The nanobody in this study covered a patch of a bacterial ACT domain-containing protein where a helix lies beside a β-strand and the loop that follows it. The surface there mixes small hydrophobic side chains with acidic and basic ones.

Target sequence: MIAEPAAKPRTIVVRYEHAIDALDRVASILRRQRVRAEAFTAVASHDRATVQATIMFDSTDKTAARIVALLGRQVGVLAVEDWTSQTEDEADNGDDDSRL

Starting nanobody: QVQLQESGGGLVQAGGSLRLSCATSTHGRKILLAAWFRQAPGKEREFVAVLNLVDGSTDYANSVKNRFTISRDNAKNTVYLQMNSLKPEDTAVYYCAASLLLTNRTRDPSEYNWGQGTQVTVSS

A model of the two together, with the target as the first chain:
Amino acid sequence: MIAEPAAKPRTIVVRYEHAIDALDRVASILRRQRVRAEAFTAVASHDRATVQATIMFDSTDKTAARIVALLGRQVGVLAVEDWTSQTEDEADNGDDDSRL
Amino acid sequence: QVQLQESGGGLVQAGGSLRLSCATSTHGRKILLAAWFRQAPGKEREFVAVLNLVDGSTDYANSVKNRFTISRDNAKNTVYLQMNSLKPEDTAVYYCAASLLLTNRTRDPSEYNWGQGTQVTVSS
């Protein structure tokens, strides 16, 4: 039996369209996953068409992956980067095939 | 920054199967997309399959749908392409591709880092 994974620091960079409600939509993903942002820095591009936000929070691997996936599917999000370090030999569940 | 190494190519008869492998390595960054493309002589590089490494979702070119399957191993460092019911028109150099970005432009070759390619030849 493997001990429960501990929360660790995460750094996610997200680029999104500069819409009035875009910041709220990004932030609500953190709230729904019950994660507090330890840092949130958002800077608009020169032409003010897009925003790049750097988000820091503590979470388990599973919660961080869910947040990244949800951000990637959010309307108006153009790209997500995960700057959190990872172990090369990290084990996952046993399913490496497409069940579909 | 991202290193990719394909293997598993070769000669196979039509109707046969092959499994391509792609060993991936990075310097502490996560790969978020993995894909396979192919290029036949005299043709443009063609999208084959993509795997979203975060949520497990996949997408396939229509020409390979239901015959090819993209997947990954438990250690998250090897991506596979299982190719079944192979046809002579599947003959190509197959390229592994990976991205550190999660983006919706998954079929765009410019979004990826590339391996060196492995030859697949399907004889009639």

All structures and binding outcomes here were predicted by computation, and none came from an experiment. Residues are numbered sequentially along each chain, not by an antibody scheme.

In the starting model, the binder's CDR1 met the target's Glu81 to Gln86, and CDR2 lay against the helix bearing Ala65, Val68, Ala69 and Arg73. CDR3 ran along the strand at Val80 and Glu81. Each candidate was made from the best design so far and compared with it.

## Candidate 1: R29K and L32P

Together, the CDR1 mutations R29K and L32P were predicted to weaken binding. The binder's Arg29 had formed a salt bridge with the target's Glu81, hydrogen-bonded to the backbone of Asp82 and packed against Trp83, while its Leu32 only grazed the strand. The mutant could not be placed reliably on the target. Lysine offers fewer hydrogen bonds than arginine, and proline constrains the backbone, so either may have contributed. The pair was dropped.

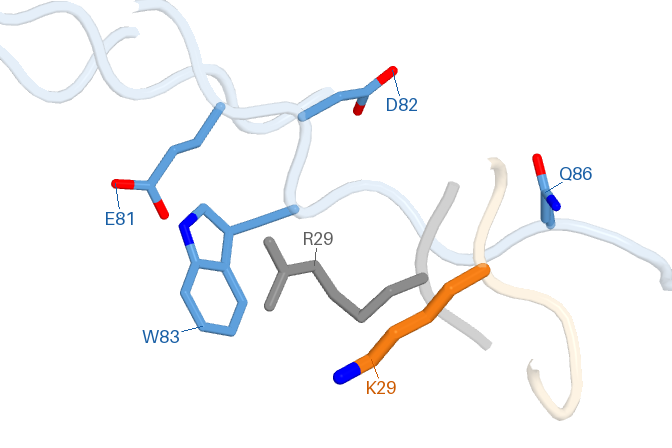
R29K is laid onto the earlier pose near the target's Glu81, Asp82, Trp83 and Gln86, with the old side chain gray, the new one orange and target residues blue. These views use one predicted model apiece and draw its polar contacts as dashes; the discussion ignores those that don't recur across predictions.

## Candidate 2: N104P

N104P, in CDR3, left predicted binding about the same. The binder's Asn104 had made no lasting contact, whereas proline packed against the target's Leu78. The pose shifted, however, and the binder's Arg29 lost its hydrogen bond to the target's Asp82 backbone. Gain and loss may have canceled, and the mutation was not kept.

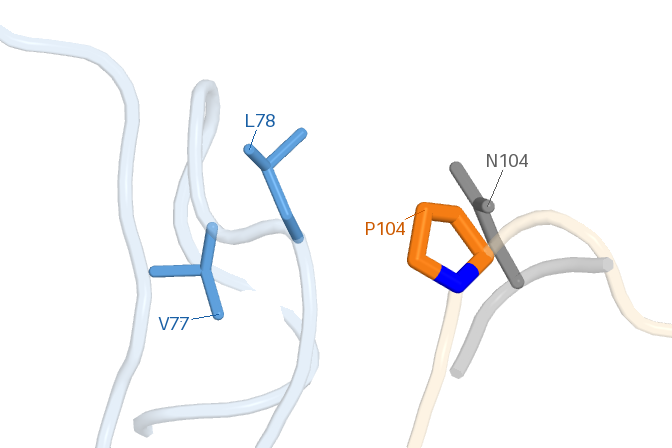
N104P is shown with the target's Val77 and Leu78.

## Candidate 3: L100T

Predicted binding was essentially unchanged by L100T, also in CDR3. Threonine, like leucine, only brushed the target's Val80 and Glu81, but the binder shifted. Its Lys30 gained packing on the target's Asp82, and its Leu101 on Ala79. Meanwhile CDR1 lost its contacts with the target's Gln86 and the hydrogen bond from Arg29 to the Asp82 backbone. This looked like an even trade, and the starting design stayed in place.

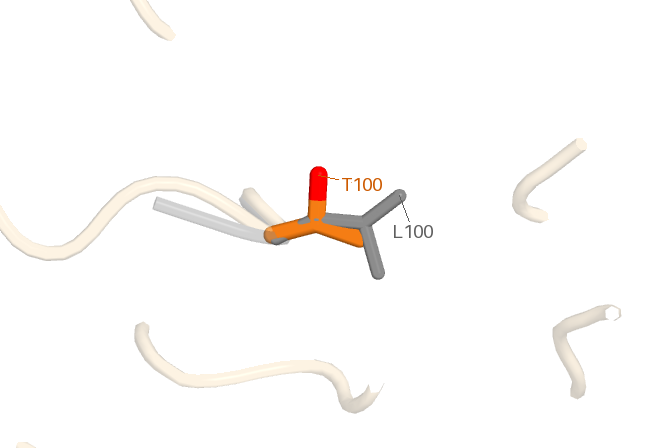
L100T is shown with the old binder laid onto the new pose and no target residue close enough to draw.

## Candidate 4: R29F and L102F

The candidate carrying R29F in CDR1 and L102F in CDR3 underperformed in silico, and no dependable pose emerged. Phenylalanine cannot replace the salt bridge from the binder's Arg29 to the target's Glu81. The binder's Leu102 had packed on the target's Val68 and Val80 and shared a backbone hydrogen bond with Val80, a site that a rigid ring might crowd. The two effects could not be separated, and neither mutation was retained.

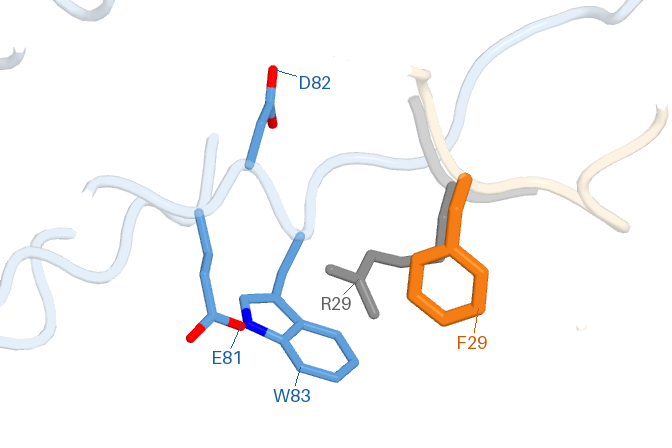
R29F is laid onto the earlier pose beside the target's Glu81, Asp82 and Trp83.

## Candidate 5: R29K

R29K alone was computed to be unfavorable and was set aside. Lysine preserved the positive charge that had paired with the target's Glu81, yet the complex could no longer be modeled with confidence. In the starting design, arginine's broader guanidinium group may have been needed to hold the contacts with the target's Glu81, Asp82 and Trp83 together.

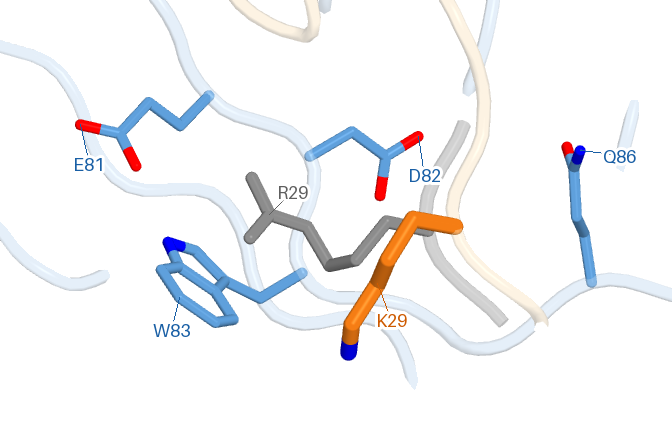
R29K is laid onto the earlier pose among the target's Glu81, Asp82, Trp83 and Gln86.

## Candidate 6: R29K and L100T

With R29K and L100T combined, the nanobody was predicted to bind far more tightly, and this became the best design so far. The binder's Lys29 kept the salt bridge with the target's Glu81 and the packing on Trp83, though not the hydrogen bond to Asp82. Its Thr100 still hardly reached the target. In the shifted pose, CDR1 released the target's Gln86, and the binder's Lys30 gained packing and a backbone-to-backbone hydrogen bond with Asp82.

Neither mutation had helped alone, so the gain belonged to the pair. Threonine may have allowed a pose in which lysine fitted and CDR1 could pair more closely with the target's backbone.

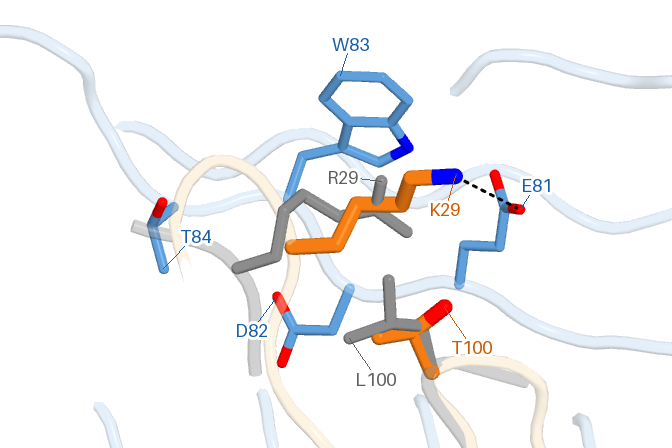
R29K and L100T are shown with the old binder laid onto the new pose, near the target's Glu81, Asp82, Trp83 and Thr84.

## Candidate 7: L101R

L101R, in CDR3, was predicted to bind much worse and was discarded. The binder's Leu101 had rested on the target's Ala79 and Glu81, and with arginine no trustworthy pose was found. Although a positive charge might seem to suit Glu81, the site apparently favored compact nonpolar packing. Repulsion from the target's nearby Arg15 may have added to the cost.

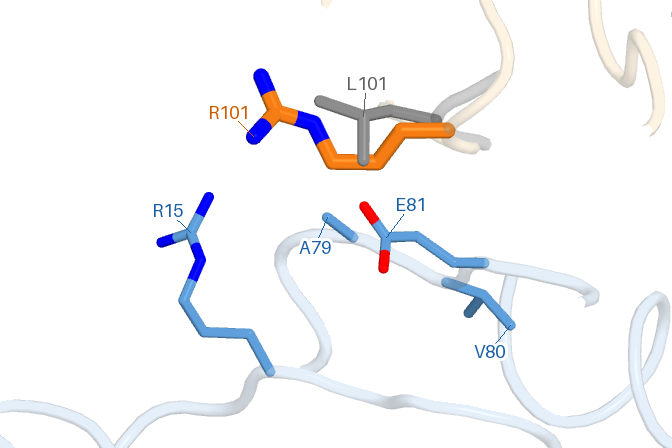
L101R is laid onto the earlier pose next to the target's Arg15, Ala79, Val80 and Glu81.

## Candidate 8: V54A

The CDR2 mutation V54A was predicted to strengthen binding and was carried forward. Valine had packed on the target's Ala65, Val68 and Ala69, and alanine kept the contacts with Val68 and Ala69. As the pose adjusted, the binder's Leu32 also reached Val68. The smaller side chain probably let the nanobody settle closer to the helix, repaying the lost contact with Ala65.

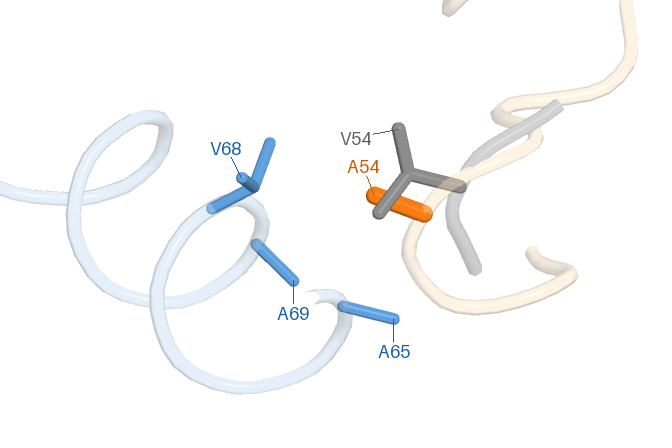
V54A is shown against the target's Ala65, Val68 and Ala69.

## Candidate 9: G28I and L32Y

Introducing G28I and L32Y into CDR1 was computed to be strongly unfavorable. The binder's Gly28 had lightly touched the target's Asp82, Trp83 and Thr84, and its Leu32 had packed on Val68, Glu81 and Asp82. The mutant had no reliable pose. Isoleucine may have restricted a loop that needed glycine's flexibility, or tyrosine may have overfilled the space between helix and strand. Both were left behind.

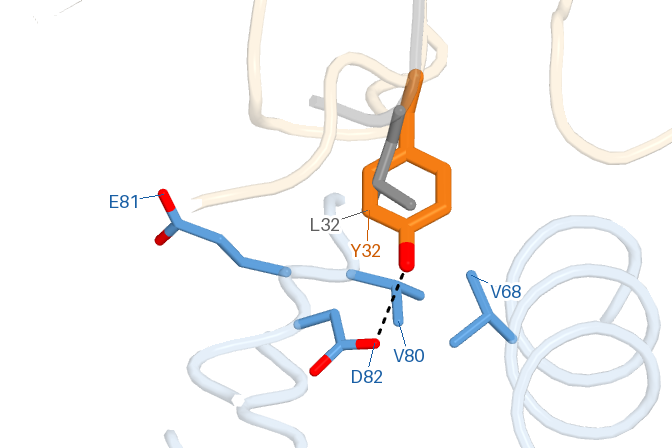
L32Y is shown with the target's Val68, Val80, Glu81 and Asp82.

## Candidate 10: L101Y

L101Y was predicted to bind far more weakly and was not adopted. Tyrosine kept leucine's packing on the target's Ala79 but not on Glu81. The pose moved, and the binder's Leu102 and Thr103 lost their packing on the target's Val80 and Ala79, respectively. Taken with the arginine result, this suggested that longer side chains at position 101 disturbed the fit of CDR3 along the strand.

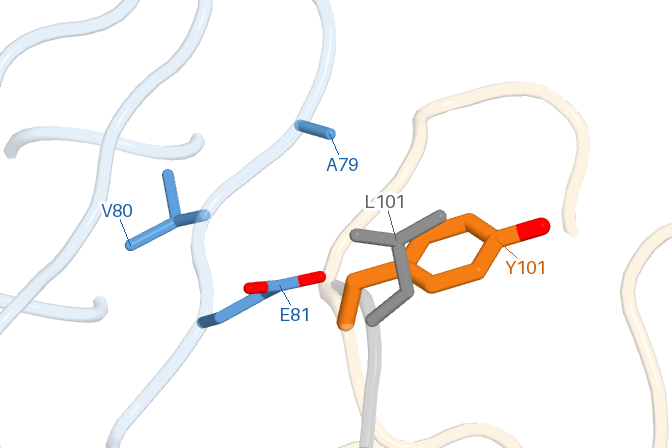
L101Y is shown beside the target's Ala79, Val80 and Glu81.

## Candidate 11: T103Y

T103Y, further along CDR3, underperformed badly in silico and was rejected. Threonine had packed on the target's Ala79, whereas tyrosine only skimmed Leu78. The binder shifted, and its Leu102 again lost its packing on the target's Val80. The ring seemed too large to lie where threonine had.

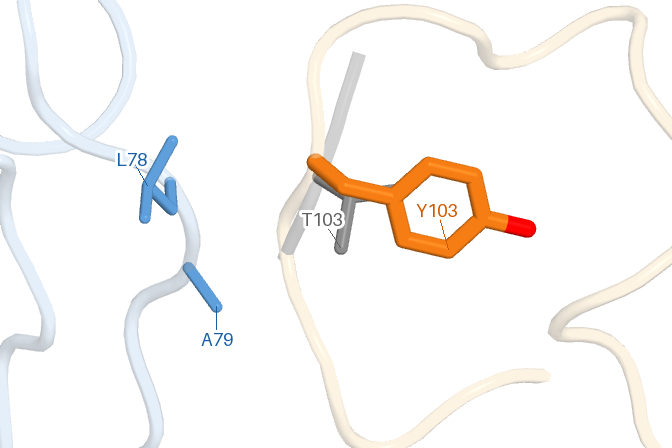
T103Y is shown with the target's Leu78 and Ala79.

## Candidate 12: I31F

In CDR1, I31F was predicted to weaken binding sharply, so isoleucine stayed. Neither side chain held a consistent contact with the target in this comparison, although the pose changed. The contacts did not explain the loss, which may have come from an altered loop shape.

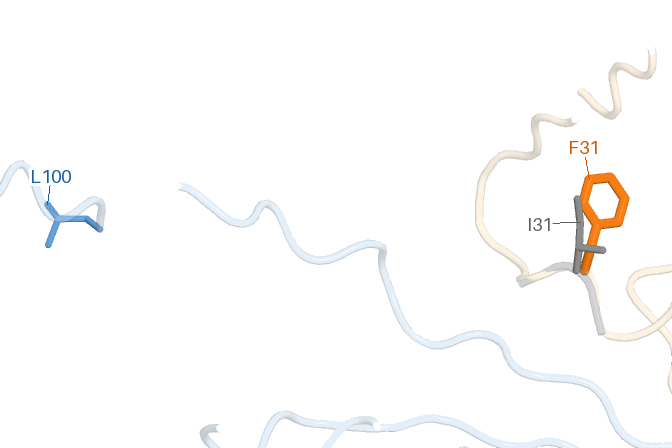
I31F is shown near the target's Leu100.

## Candidate 13: L32K and A54Y

The pairing of L32K in CDR1 with A54Y in CDR2 was predicted to bind much worse and went no further. The binder's Leu32 and Ala54 had both packed on the target's Val68, and the mutant yielded no credible pose. Lysine could have put a charge against this hydrophobic residue, and tyrosine could have collided with the helix, but their shares were not resolved.

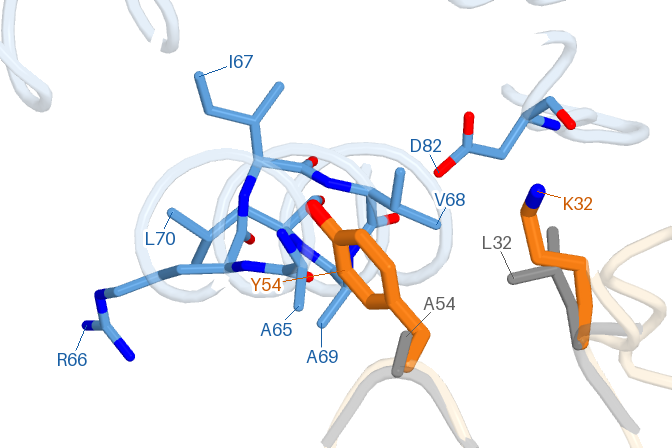
A54Y and L32K are laid onto the earlier pose, with the target's Ala65 through Leu70 and Asp82.

## Candidate 14: A54L

On its own, A54L was computed to be highly unfavorable, and alanine was retained. Where alanine had fitted against the target's Val68 and Ala69, leucine left the binder without a well-defined pose. Alanine had done better than valine and now far better than leucine, which pointed to a tight limit on space against the helix.

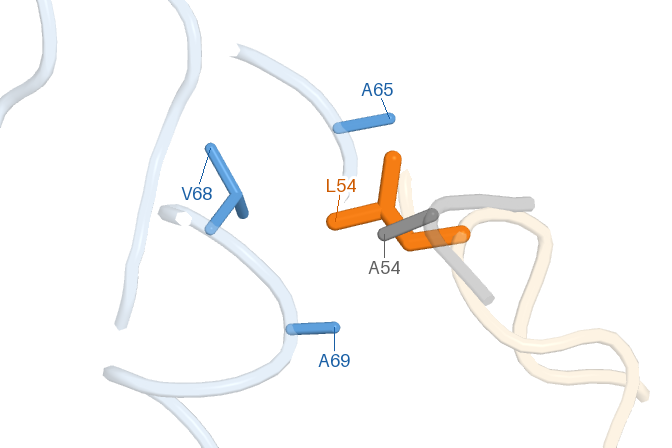
A54L is shown facing the target's Ala65, Val68 and Ala69.

## Candidate 15: G56D

With G56D in CDR2, the nanobody was predicted to bind better, making this the best design so far. The pose shifted, but neither glycine nor aspartate made a persistent target contact, so no direct interaction accounted for the gain. Aspartate might have steadied the loop or added negative charge in the general region of the target's Arg73.

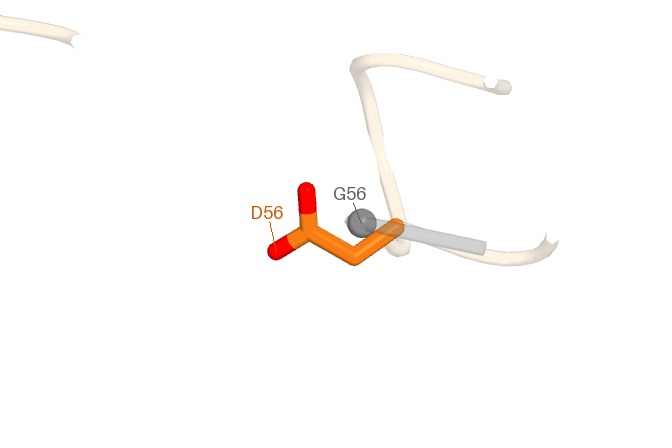
G56D is shown with no target residue close enough to draw.

## Candidate 16: T100S

T100S was predicted to bind more weakly, and threonine was kept. Both side chains made only glancing contact with the target's Val80 and Glu81, leaving the difference unexplained at the interface. Serine lacks threonine's methyl group and may have been too small to support CDR3.

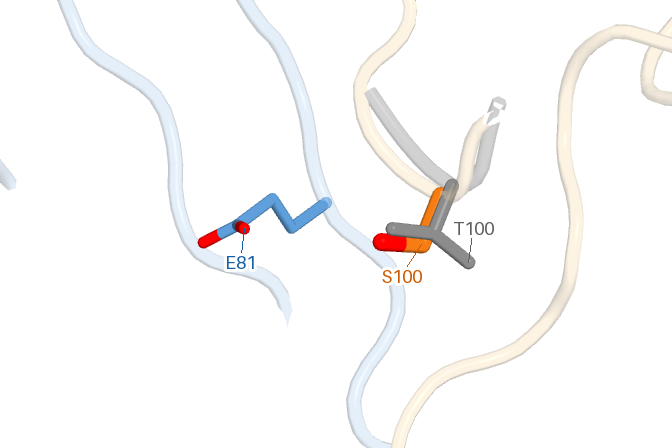
T100S is shown near the target's Glu81.

## What the target favored

The best design overall was candidate 15, which carried R29K, V54A, G56D and L100T. It was predicted to bind far more tightly than the starting nanobody, with a confidently modeled interface.

Final nanobody: QVQLQESGGGLVQAGGSLRLSCATSTHGKKILLAAWFRQAPGKEREFVAVLNLADDSTDYANSVKNRFTISRDNAKNTVYLQMNSLKPEDTAVYYCAASTLLTNRTRDPSEYNWGQGTQVTVSS

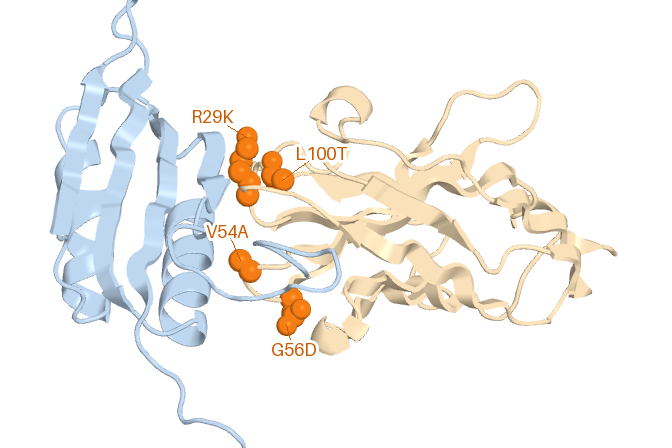
The whole final complex is shown with the target pale blue, the binder pale orange and the side chains that differ from the start as orange spheres.

The predictions favored positive charge in CDR1 opposite the target's Glu81 and Asp82, supplied by the binder's Lys29 and Lys30. Lysine at position 29 helped only alongside the binder's Thr100. Backbone hydrogen bonds joined the binder's Lys30 to the target's Asp82, and its Leu102 to Val80. The strand was best matched by moderate side chains at the binder's Leu101, Leu102 and Thr103.

Against the helix, the models favored a small residue at binder position 54, with Leu32 also reaching the target's Val68 and Asp55 forming a salt bridge with Arg73. Aspartate at binder position 56 helped without a steady contact. In the final model, the target's own Leu100 also packed against the binder's Thr24, Ile31, Leu53 and Val79.

The predictions argued mainly against added bulk in the binder: aromatic rings at positions 31, 101 or 103, arginine at 101, and leucine at 54. Overall, they favored compact side chains lying close to the helix and strand, flanked by complementary charges.